# Editing an antibody against a Corynebacterium HMA domain

The starting design is an antibody Fv set against the helices and neighboring loops of an HMA domain-containing protein from Corynebacterium. Structures and binding effects are all computed, not measured, and may be mistaken.

Target sequence: MQKTYTLHGTLNDFSRENLITQVSELPGMQGAELAQSEKASNEWTLEVTGELISDEWIEGTVESAGLVVNEDD

Starting design: VH: QVQLVESGGGLIQPGGSLRLSCAASGFTISDYWMSWVRQAPGKGLEWVSVILWRGSISYADSVKGRFTISRDNSKNTLYLQMNSLRAEDTAVYYCARGGGPGPDADYWGQGTLVTVSS VL: QSALTQPPSASGSPGQSVTISCTGTSSDVGRLRLVSWYQQHPGKAPKLMIYEVSKRASGVPDRFSGSKSGNTASLTVSGLQAEDEADYYCSSLVFPNFATVFGGGTKLTVL

Predicted starting complex, target first:
Amino acid sequence: MQKTYTLHGTLNDFSRENLITQVSELPGMQGAELAQSEKASNEWTLEVTGELISDEWIEGTVESAGLVVNEDD
Amino acid sequence: QVQLVESGGGLIQPGGSLRLSCAASGFTISDYWMSWVRQAPGKGLEWVSVILWRGSISYADSVKGRFTISRDNSKNTLYLQMNSLRAEDTAVYYCARGGGPGPDADYWGQGTLVTVSS
Amino acid sequence: QSALTQPPSASGSPGQSVTISCTGTSSDVGRLRLVSWYQQHPGKAPKLMIYEVSKRASGVPDRFSGSKSGNTASLTVSGLQAEDEADYYCSSLVFPNFATVFGGGTKLTVL
């Protein structure tokens, strides 16, 4: 199963690699990739692969890193 | 069938050490978050520690520096090494298969009693 | 801890509804995204009733329901039965360290 999230914001004290590591610790996660948008420096795409992916777990993790999930998806 | 069986509790003097074990069956512990939660007699639940499936660890402030969570994946067993025990550590200690999406994400053992008393 | 506040007790008569609140202070528990509710009968391990705010655990009757509004989560038990008399704990996941905070518990009495 694969899901893509569009995120907004700037990173806080955590690096891009730290956020990827935290998402990979979530139950059922098999992989995570984070890319910065070429169109806007405060926009990001997070692609996750796993079983039983929960928006609430992803959103909580991303918020702790200083980003939010864009609601347009 | 998912089962969690805690052992290693007992009576210990302040300053002593105990190691708790939680033998898991019906699942592989390295695929899940594993937690210790304690409950003092007549009191509420208090989270103690978690080990995440890739190995990241967190502790409650009340036990940091004294308690160590670990797992042995070859034995499918979770551990809690408790050092410098205090009277306030007296509790039933539960092993729990922790948080995730889905209705079957939370299984608890029966608990093992640790009493810290002179 | 003090981050989740529950009333110490609640009561109702058989067949009535009771709601137990769980109120978060803002910073550690955030928006209460991952609230769970546990039932504990005396001498037994806790049992998961509700996860992710409003989802029932397997085998939990539909008279148990969860919701949230703002920084308060609620467990509602409708059609109260004698076996519902127990202690109830809310919990929330804390980011980024994935700690868990439990509320202080609510003793539910069925009159």
């Amino acid at each position: 199963m694969q899901k893509t999230y569009t995120l907004h914001g700037t990173l806080n004290d955590f690096s891009r690699e730290n956020l990827i590591t935290q998402v990979s610790e979530l139950p059922g996660m098999q992989g995570a990739e984070l890319a910065q948008s070429e169109k806007a420096s405060n926009e990001w795409t997070l692609e996750v692969t796993g079983e039983l992916i929960s928006d609430e777990w992803i959103e909580g993790t991303v918020e702790s890193a200083g980003l939010v999930v864009n609601e347009d998806d | 069938q998912v089962q969690l069986v805690e052992s290693g509790g007992g009576l210990i003097q302040p300053g002593g050490s105990l190691r708790l074990s939680c033998a898991a069956s019906g699942f592989t512990i390295s695929d899940y978050w594993m937690s210790w939660v304690r409950q003092a007699p007549g009191k509420g639940l208090e989270w103690v520690s978690v080990i995440l499936w890739r190995g990241s660890i967190s502790y409650a402030d009340s036990v940091k520096g004294r308690f160590t969570i670990s797992r042995d994946n070859s034995k499918n067993t979770l551990y809690l090494q408790m050092n410098s025990l205090r009277a306030e550590d007296t509790a039933v200690y539960y092993c729990a298969r922790g948080g995730g999406p889905g209705p079957d994400a939370d299984y608890w053992g029966q608990g093992t009693l640790v009493t810290v008393s002179s | 801890q003090s981050a989740l506040t529950q009333p110490p007790s609640a009561s109702g008569s058989p067949g009535q509804s009771v709601t137990i609140s769980c109120t978060g202070t803002s910073s550690d528990v955030g928006r209460l995204r991952l609230v769970s509710w546990y039932q504990q009968h005396p001498g037994k391990a806790p049992k998961l009733m509700i996860y992710e705010v409003s989802k029932r655990a397997s085998g939990v009757p539909d008279r148990f329901s969860g919701s949230k509004s703002g920084n308060t989560a609620s467990l509602t038990v409708s059609g109260l039965q004698a076996e519902d008399e127990a202690d109830y704990y809310c919990s929330s996941l804390v980011f980024p360290n994935f700690a868990t905070v439990f509320g202080g518990g609510t003793k539910l009495t069925v009159l």

Numbering runs sequentially along each chain, without an antibody numbering scheme.

The heavy-chain CDR-H2 loop cradles target E25 with hydrogen bonds, while heavy-chain W33 lies against target E25, L26, P27 and W57. Light-chain L34 and L93 also touch W57. Light-chain R31 and R33 form salt bridges with an acidic helix face made of target E56, E59 and E63.

Each round edits the running best and is compared with it.

## Round 1: heavy-chain W33L and L52R, light-chain L93M

What comes of editing CDR-H1, CDR-H2 and CDR-L3 together?

Prediction: The set is predicted to be tolerated, with no real change, so the start remains the running best. Heavy-chain L33 keeps only target W57 among tryptophan's partners, losing the hydrogen bond to the E25 backbone. Heavy-chain R52 turns simple contact with E25 into a salt bridge, perhaps compensating. Light-chain M93 touches W57 as leucine does.

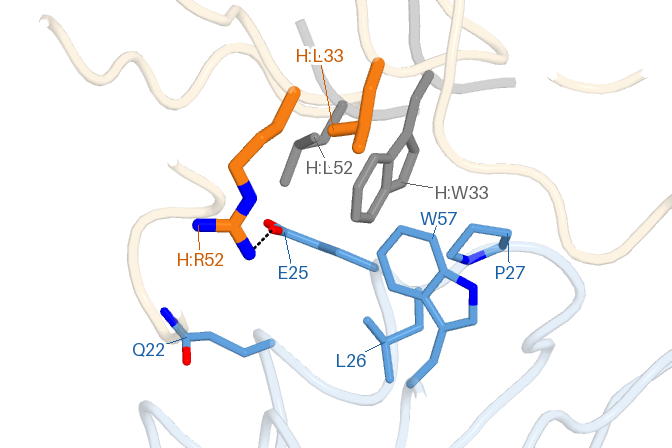
Heavy-chain W33L and L52R, with old side chains gray, new ones orange, and target Q22, E25, L26, P27 and W57 blue. Only one of the repeated predictions is pictured each time, with dashes for its possible hydrogen bonds; only those that persist from model to model count as bonds in the text.

## Round 2: heavy-chain G99Y and A105K, light-chain P96S

How do two CDR-H3 edits fare alongside one in CDR-L3?

Prediction: They are predicted to be helpful, and all three carry forward. Heavy-chain Y99 rests against target P27 and W57, which glycine only grazes. Heavy-chain position 105 has no lasting target contact either way. Light-chain S96 keeps the backbone hydrogen bond to Q22 but loses proline's contact with S64. The added aromatic surface may explain the gain, though no variant isolates it.

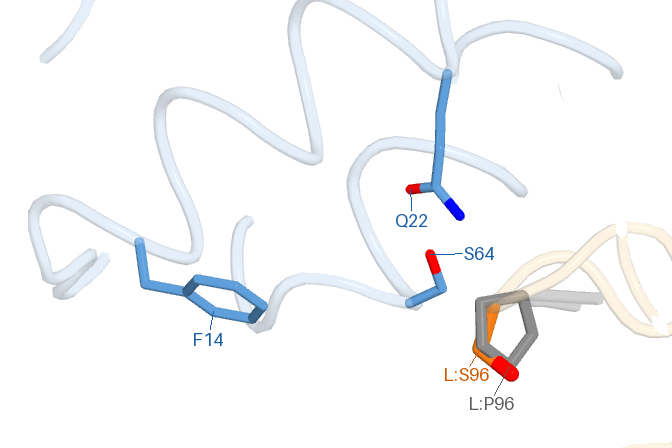
Light-chain P96S with target F14, Q22 and S64.

## Round 3: heavy-chain W53Y, light-chain L34F and E52I

What follows from these swaps in CDR-H2, CDR-L1 and CDR-L2?

Prediction: The trio is predicted to be very damaging and is dropped. No reliable placement emerges, so the new contacts are unknown. Heavy-chain W53 normally hydrogen-bonds to the backbone of target S24 and E25 and covers P27 through M29, a fit tyrosine may not reproduce. Light-chain L34 touches W57 and light-chain E52 just brushes it, so those edits could also contribute.

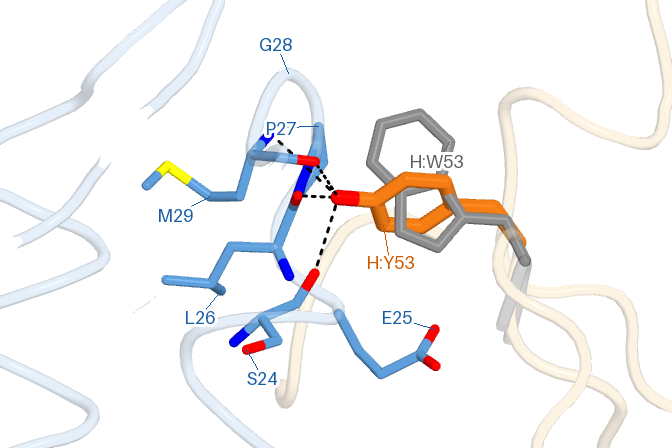
Heavy-chain W53Y with target S24 through M29.

## Round 4: heavy-chain G55R, light-chain S96N

What do larger polar residues do in CDR-H2 and CDR-L3?

Prediction: This pair is predicted to be severely harmful and is not kept. The model cannot settle on a binding position. Both original residues hydrogen-bond through their backbones, heavy-chain G55 to target E25 and light-chain S96 to Q22. Glycine permits turn shapes that other residues resist, which may matter here.

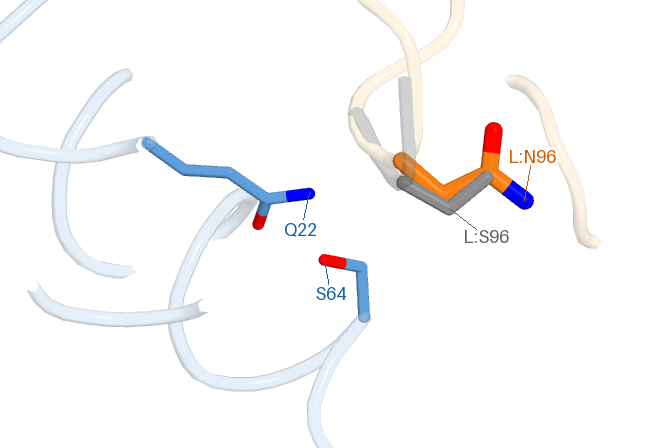
Light-chain S96N with target Q22 and S64.

## Round 5: heavy-chain G55N and S56H

How does CDR-H2 respond to two adjacent edits?

Prediction: They are predicted to be harmful and are set aside. Heavy-chain N55 hardly reaches target E25, losing glycine's backbone hydrogen bond. Heavy-chain H56 still touches E25 but makes neither of serine's hydrogen bonds. Neighboring W53 and R54 also shed contacts, suggesting a looser loop.

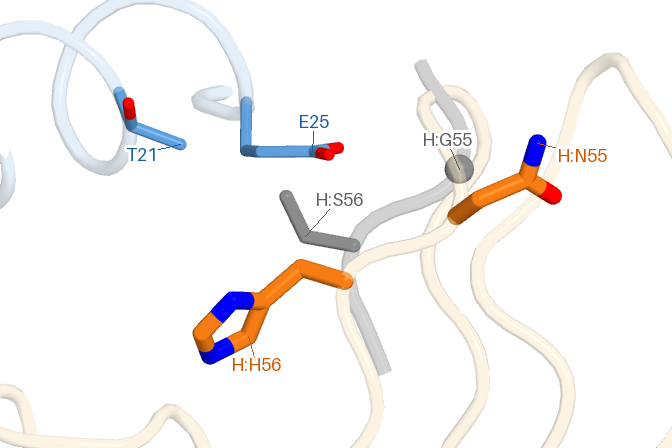
Heavy-chain S56H and G55N with target T21 and E25.

## Round 6: heavy-chain G102E, light-chain R31K

What happens with a glutamate in CDR-H3 and a lysine in CDR-L1?

Prediction: The combination is predicted to be advantageous and becomes the running best. Light-chain K31 preserves the positive charge and the salt bridge to target E63. Heavy-chain position 102 stays without a steady partner, while heavy-chain W33 picks up contact with E25. These small differences do not clearly explain the gain.

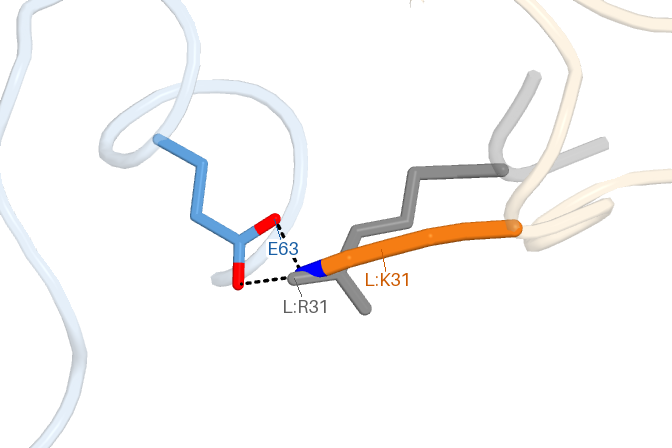
Light-chain R31K with target E63.

## Round 7: heavy-chain S56P, light-chain F98M

Where do a CDR-H2 proline and a CDR-L3 methionine lead?

Prediction: Together they are predicted to be highly damaging, and neither stays. Proline lacks both a backbone NH and a hydroxyl, and heavy-chain P56 loses both hydrogen bonds to target E25. Heavy-chain W53 loses hydrogen bonds too. Light-chain F98 lies against Q22 and L26, whereas methionine only skims L26 and T61.

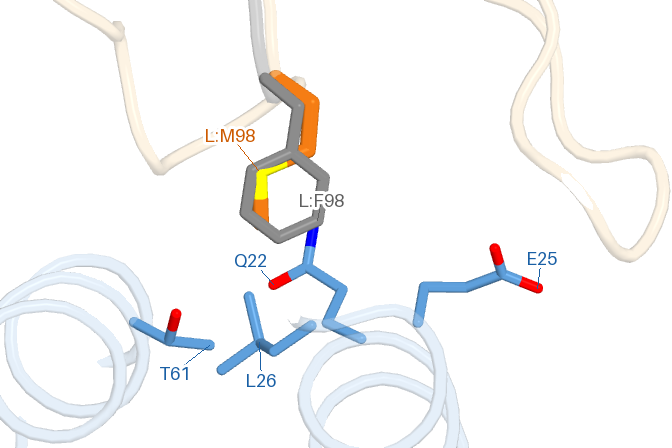
Light-chain F98M with target Q22, E25, L26 and T61.

## Round 8: heavy-chain L52E, light-chain S96T

What is the effect of glutamate in CDR-H2 with threonine in CDR-L3?

Prediction: The change is predicted to be very harmful, leaving the running best in place. Heavy-chain E52 brings a negative charge beside target E25, where leucine is neutral. Repulsion is a plausible cause, consistent with arginine being accepted here in round 1. Light-chain T96 retains the backbone bond to Q22, although neighboring F95 loses T61.

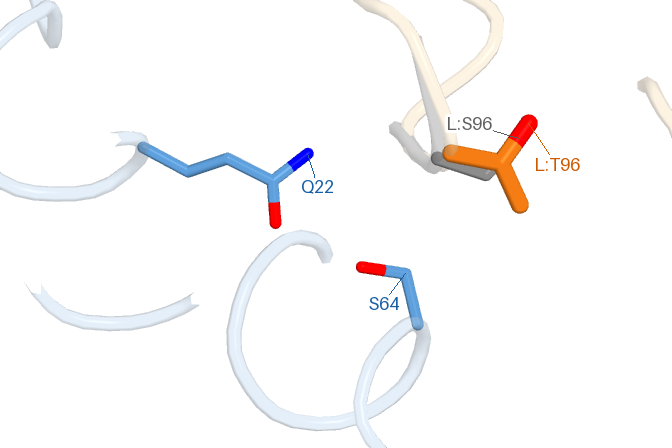
Light-chain S96T with target Q22 and S64.

## Round 9: heavy-chain G55F, light-chain F95T

What if CDR-H2 gains an aromatic ring and CDR-L3 loses one?

Prediction: The exchange is predicted to be severely damaging and is discarded. No dependable complex results. Light-chain F95 spans target W57, G60 and T61, and threonine is probably too small to cover them. Heavy-chain G55 now only grazes E25, but a bulky replacement could still distort its turn.

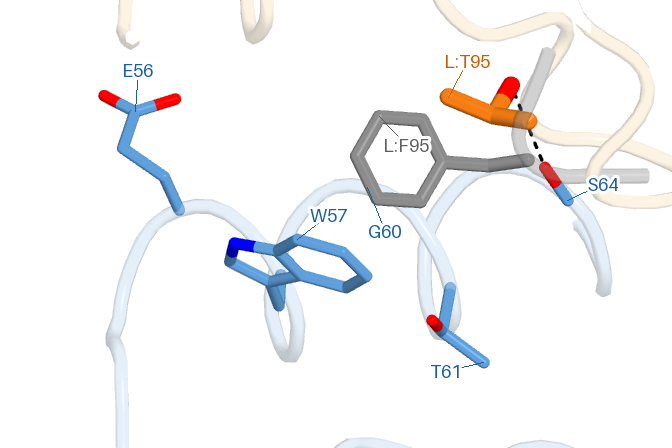
Light-chain F95T with target E56, W57, G60, T61 and S64.

## Round 10: heavy-chain S56N, light-chain F95P

How do asparagine in CDR-H2 and proline in CDR-L3 fare?

Prediction: Both are dropped, as the pair is predicted to be very harmful. The antibody's placement is uncertain. Asparagine may not match the hydrogen-bond geometry of heavy-chain S56 at target E25, and light-chain P95 offers no aromatic face for W57, G60 and T61.

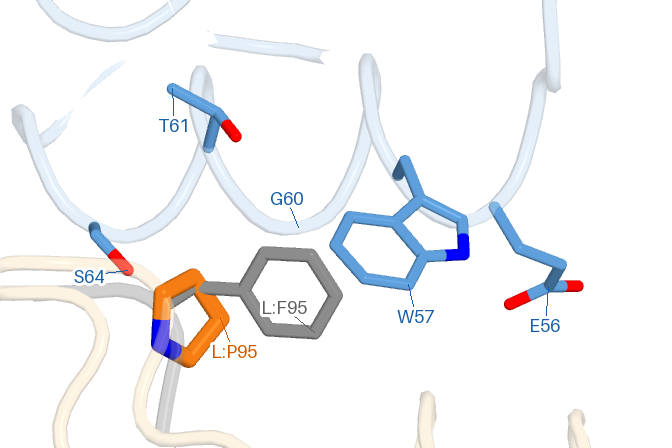
Light-chain F95P with target E56, W57, G60, T61 and S64.

## Round 11: heavy-chain G55E, light-chain R33Y and F95L

What results from one edit each in CDR-H2, CDR-L1 and CDR-L3?

Prediction: The set is predicted to be highly damaging and is left behind. With no trustworthy pose, causes can only be inferred. Light-chain Y33 lacks the charge behind arginine's salt bridges to target E56, E59 and E63. Light-chain L95 removes the ring beside W57, and heavy-chain E55 replaces the turn's glycine near E25 with an acid.

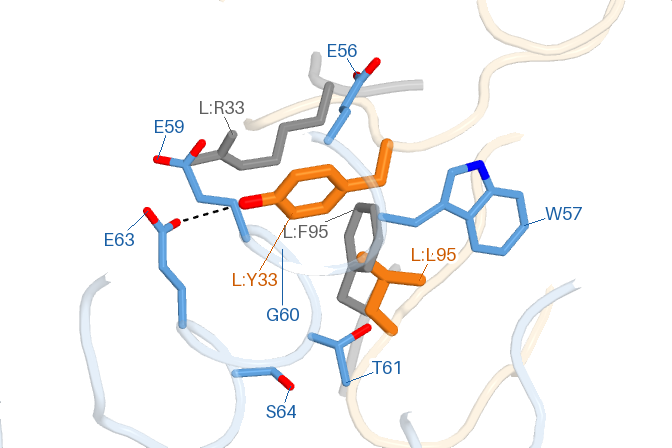
Light-chain F95L and R33Y with target E56, W57, E59, G60, T61, E63 and S64.

## Round 12: heavy-chain W53P, light-chain F95T

What happens when CDR-H2 and CDR-L3 each swap an aromatic residue?

Prediction: This variant is predicted to be severely harmful and is not carried forward. It finds no convincing position on the target. Proline cannot donate the hydrogen bonds that heavy-chain W53 offers around target S24 and E25, and light-chain T95 shrinks the surface facing W57, G60 and T61.

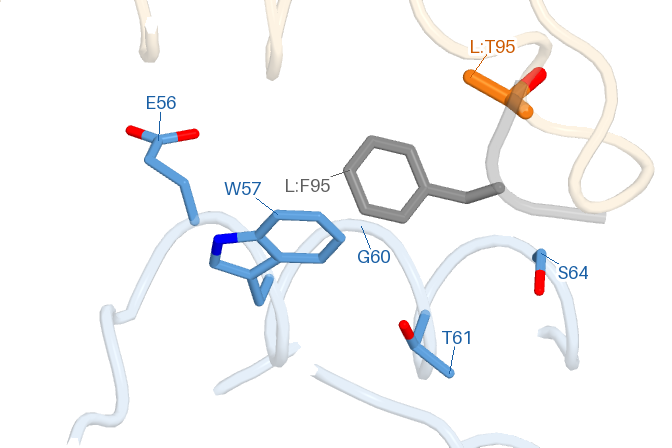
Light-chain F95T, laid onto the earlier design's pose, with target E56, W57, G60, T61 and S64.

## Round 13: heavy-chain R54G, light-chain L93Y

How does a smaller CDR-H2 residue combine with a larger one in CDR-L3?

Prediction: The edits are predicted to be damaging and are not kept. Heavy-chain G54 retains the backbone bond to target E25 but loses arginine's bonds to the S24 and Q30 backbones. Adjacent W53 also loses contacts. Light-chain Y93 still touches W57, so the visible losses point toward CDR-H2.

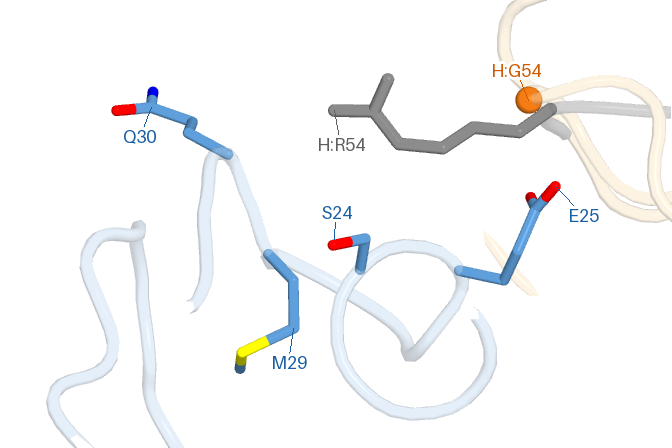
Heavy-chain R54G with target S24, E25, M29 and Q30.

## Round 14: light-chain S96Q and F98W

What do two larger side chains do in CDR-L3?

Prediction: They are predicted to be very harmful, and the running best stands. Light-chain Q96 touches target S64 but gives up the backbone bond to Q22. Light-chain W98 keeps Q22 while trading nonpolar L26 for charged E25, and heavy-chain W33 loses contact with E25. The extra bulk may shift the fit.

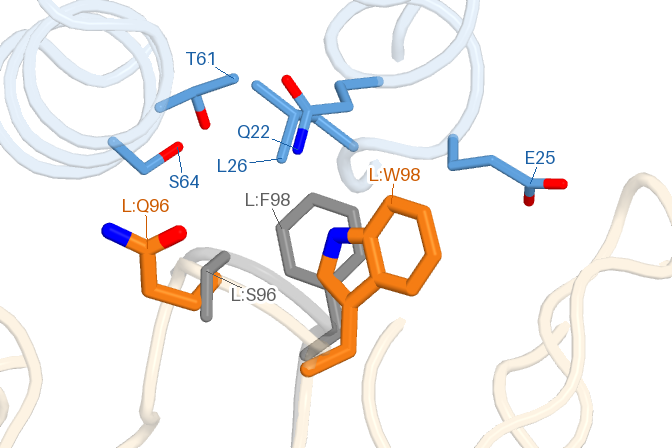
Light-chain F98W and S96Q with target Q22, E25, L26, T61 and S64.

## Round 15: heavy-chain G98I and G100A

What comes of replacing two CDR-H3 glycines?

Prediction: The pair is predicted to be helpful and joins the running best. As with the glycines, heavy-chain I98 has no stable target contact and A100 only brushes target P27. Elsewhere in the heavy chain, P101 settles onto P27 and G28 while Y99 leaves P27, and W53 trades contact with G28 and M29 for a hydrogen bond to the L26 backbone. A less flexible loop may explain the gain.

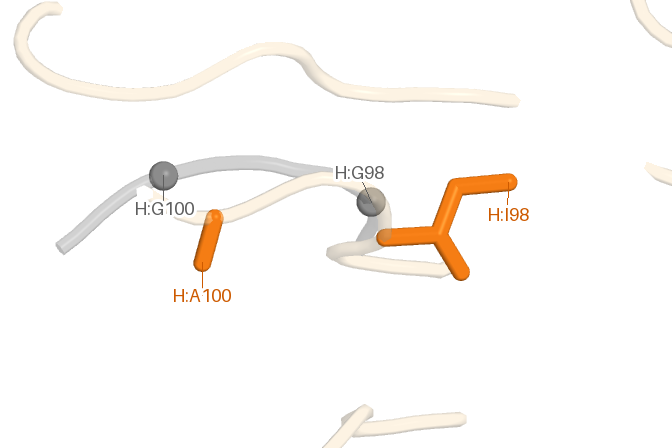
Heavy-chain G100A and G98I, with no target residue near enough to draw.

## Round 16: heavy-chain P101L, light-chain V29A and K31R

How does one CDR-H3 edit fare with two in CDR-L1?

Prediction: The three are predicted to be harmful and are dropped. Heavy-chain L101 keeps target P27 but exchanges G28 for target L52, and heavy-chain W53 loses its bond to L26. Light-chain R31 bridges to E63 as lysine does, and light-chain position 29 makes no lasting contact either way. Losing proline's rigidity may contribute.

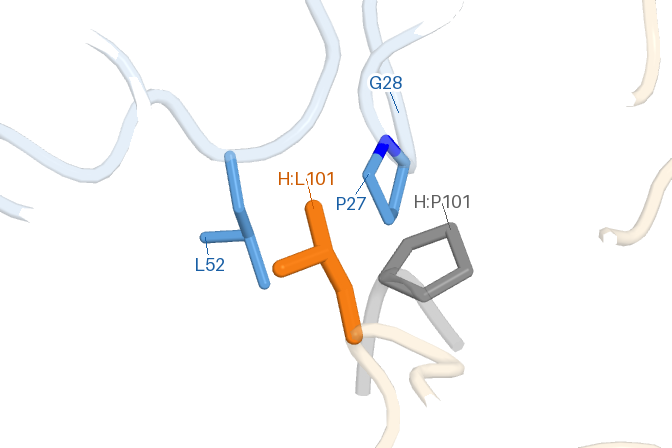
Heavy-chain P101L with target P27, G28 and L52.

## The resulting design

The overall best comes from round 15. It carries heavy-chain G98I, G99Y, G100A, G102E and A105K, plus light-chain R31K and P96S. It is predicted to be far better than the start, with moderate confidence in the modelled interface.

Final design: VH: QVQLVESGGGLIQPGGSLRLSCAASGFTISDYWMSWVRQAPGKGLEWVSVILWRGSISYADSVKGRFTISRDNSKNTLYLQMNSLRAEDTAVYYCARIYAPEPDKDYWGQGTLVTVSS VL: QSALTQPPSASGSPGQSVTISCTGTSSDVGKLRLVSWYQQHPGKAPKLMIYEVSKRASGVPDRFSGSKSGNTASLTVSGLQAEDEADYYCSSLVFSNFATVFGGGTKLTVL

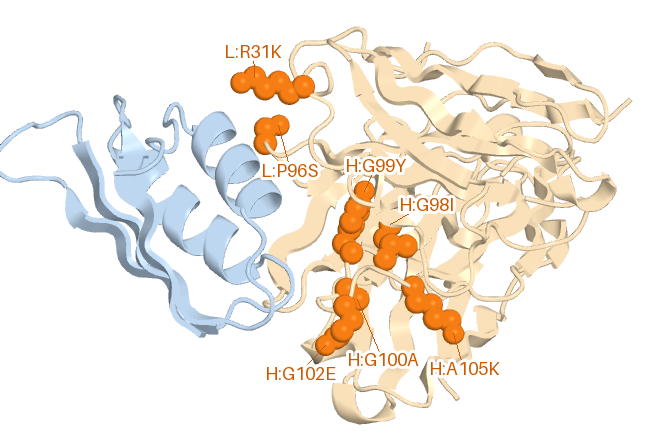
The whole final complex, target pale blue and binder pale orange, with side chains that differ from the start as orange spheres.

## What this target wants

Every round combines edits, so preferences at single positions are inferences.

Around target S24 and E25, the predictions favor an intact heavy-chain hydrogen-bonding loop: aromatic W53, long R54, side-chain-free G55 and small, polar S56. Heavy-chain position 52 appears to accept leucine or a positive charge, but an acid there is best avoided.

Around target L26, P27 and W57, they favor nonpolar cover from heavy-chain W33, Y99 and P101 and light-chain L34, L93, F95 and F98. Every variant replacing light-chain F95 or F98, or enlarging S96 beside target Q22, fares much worse. CDR-H3 appears to be the most receptive loop, with each gain including the replacement of glycine there.

Along target E56, E59 and E63, the predictions favor keeping positive charge, supplied by light-chain K31 and R33.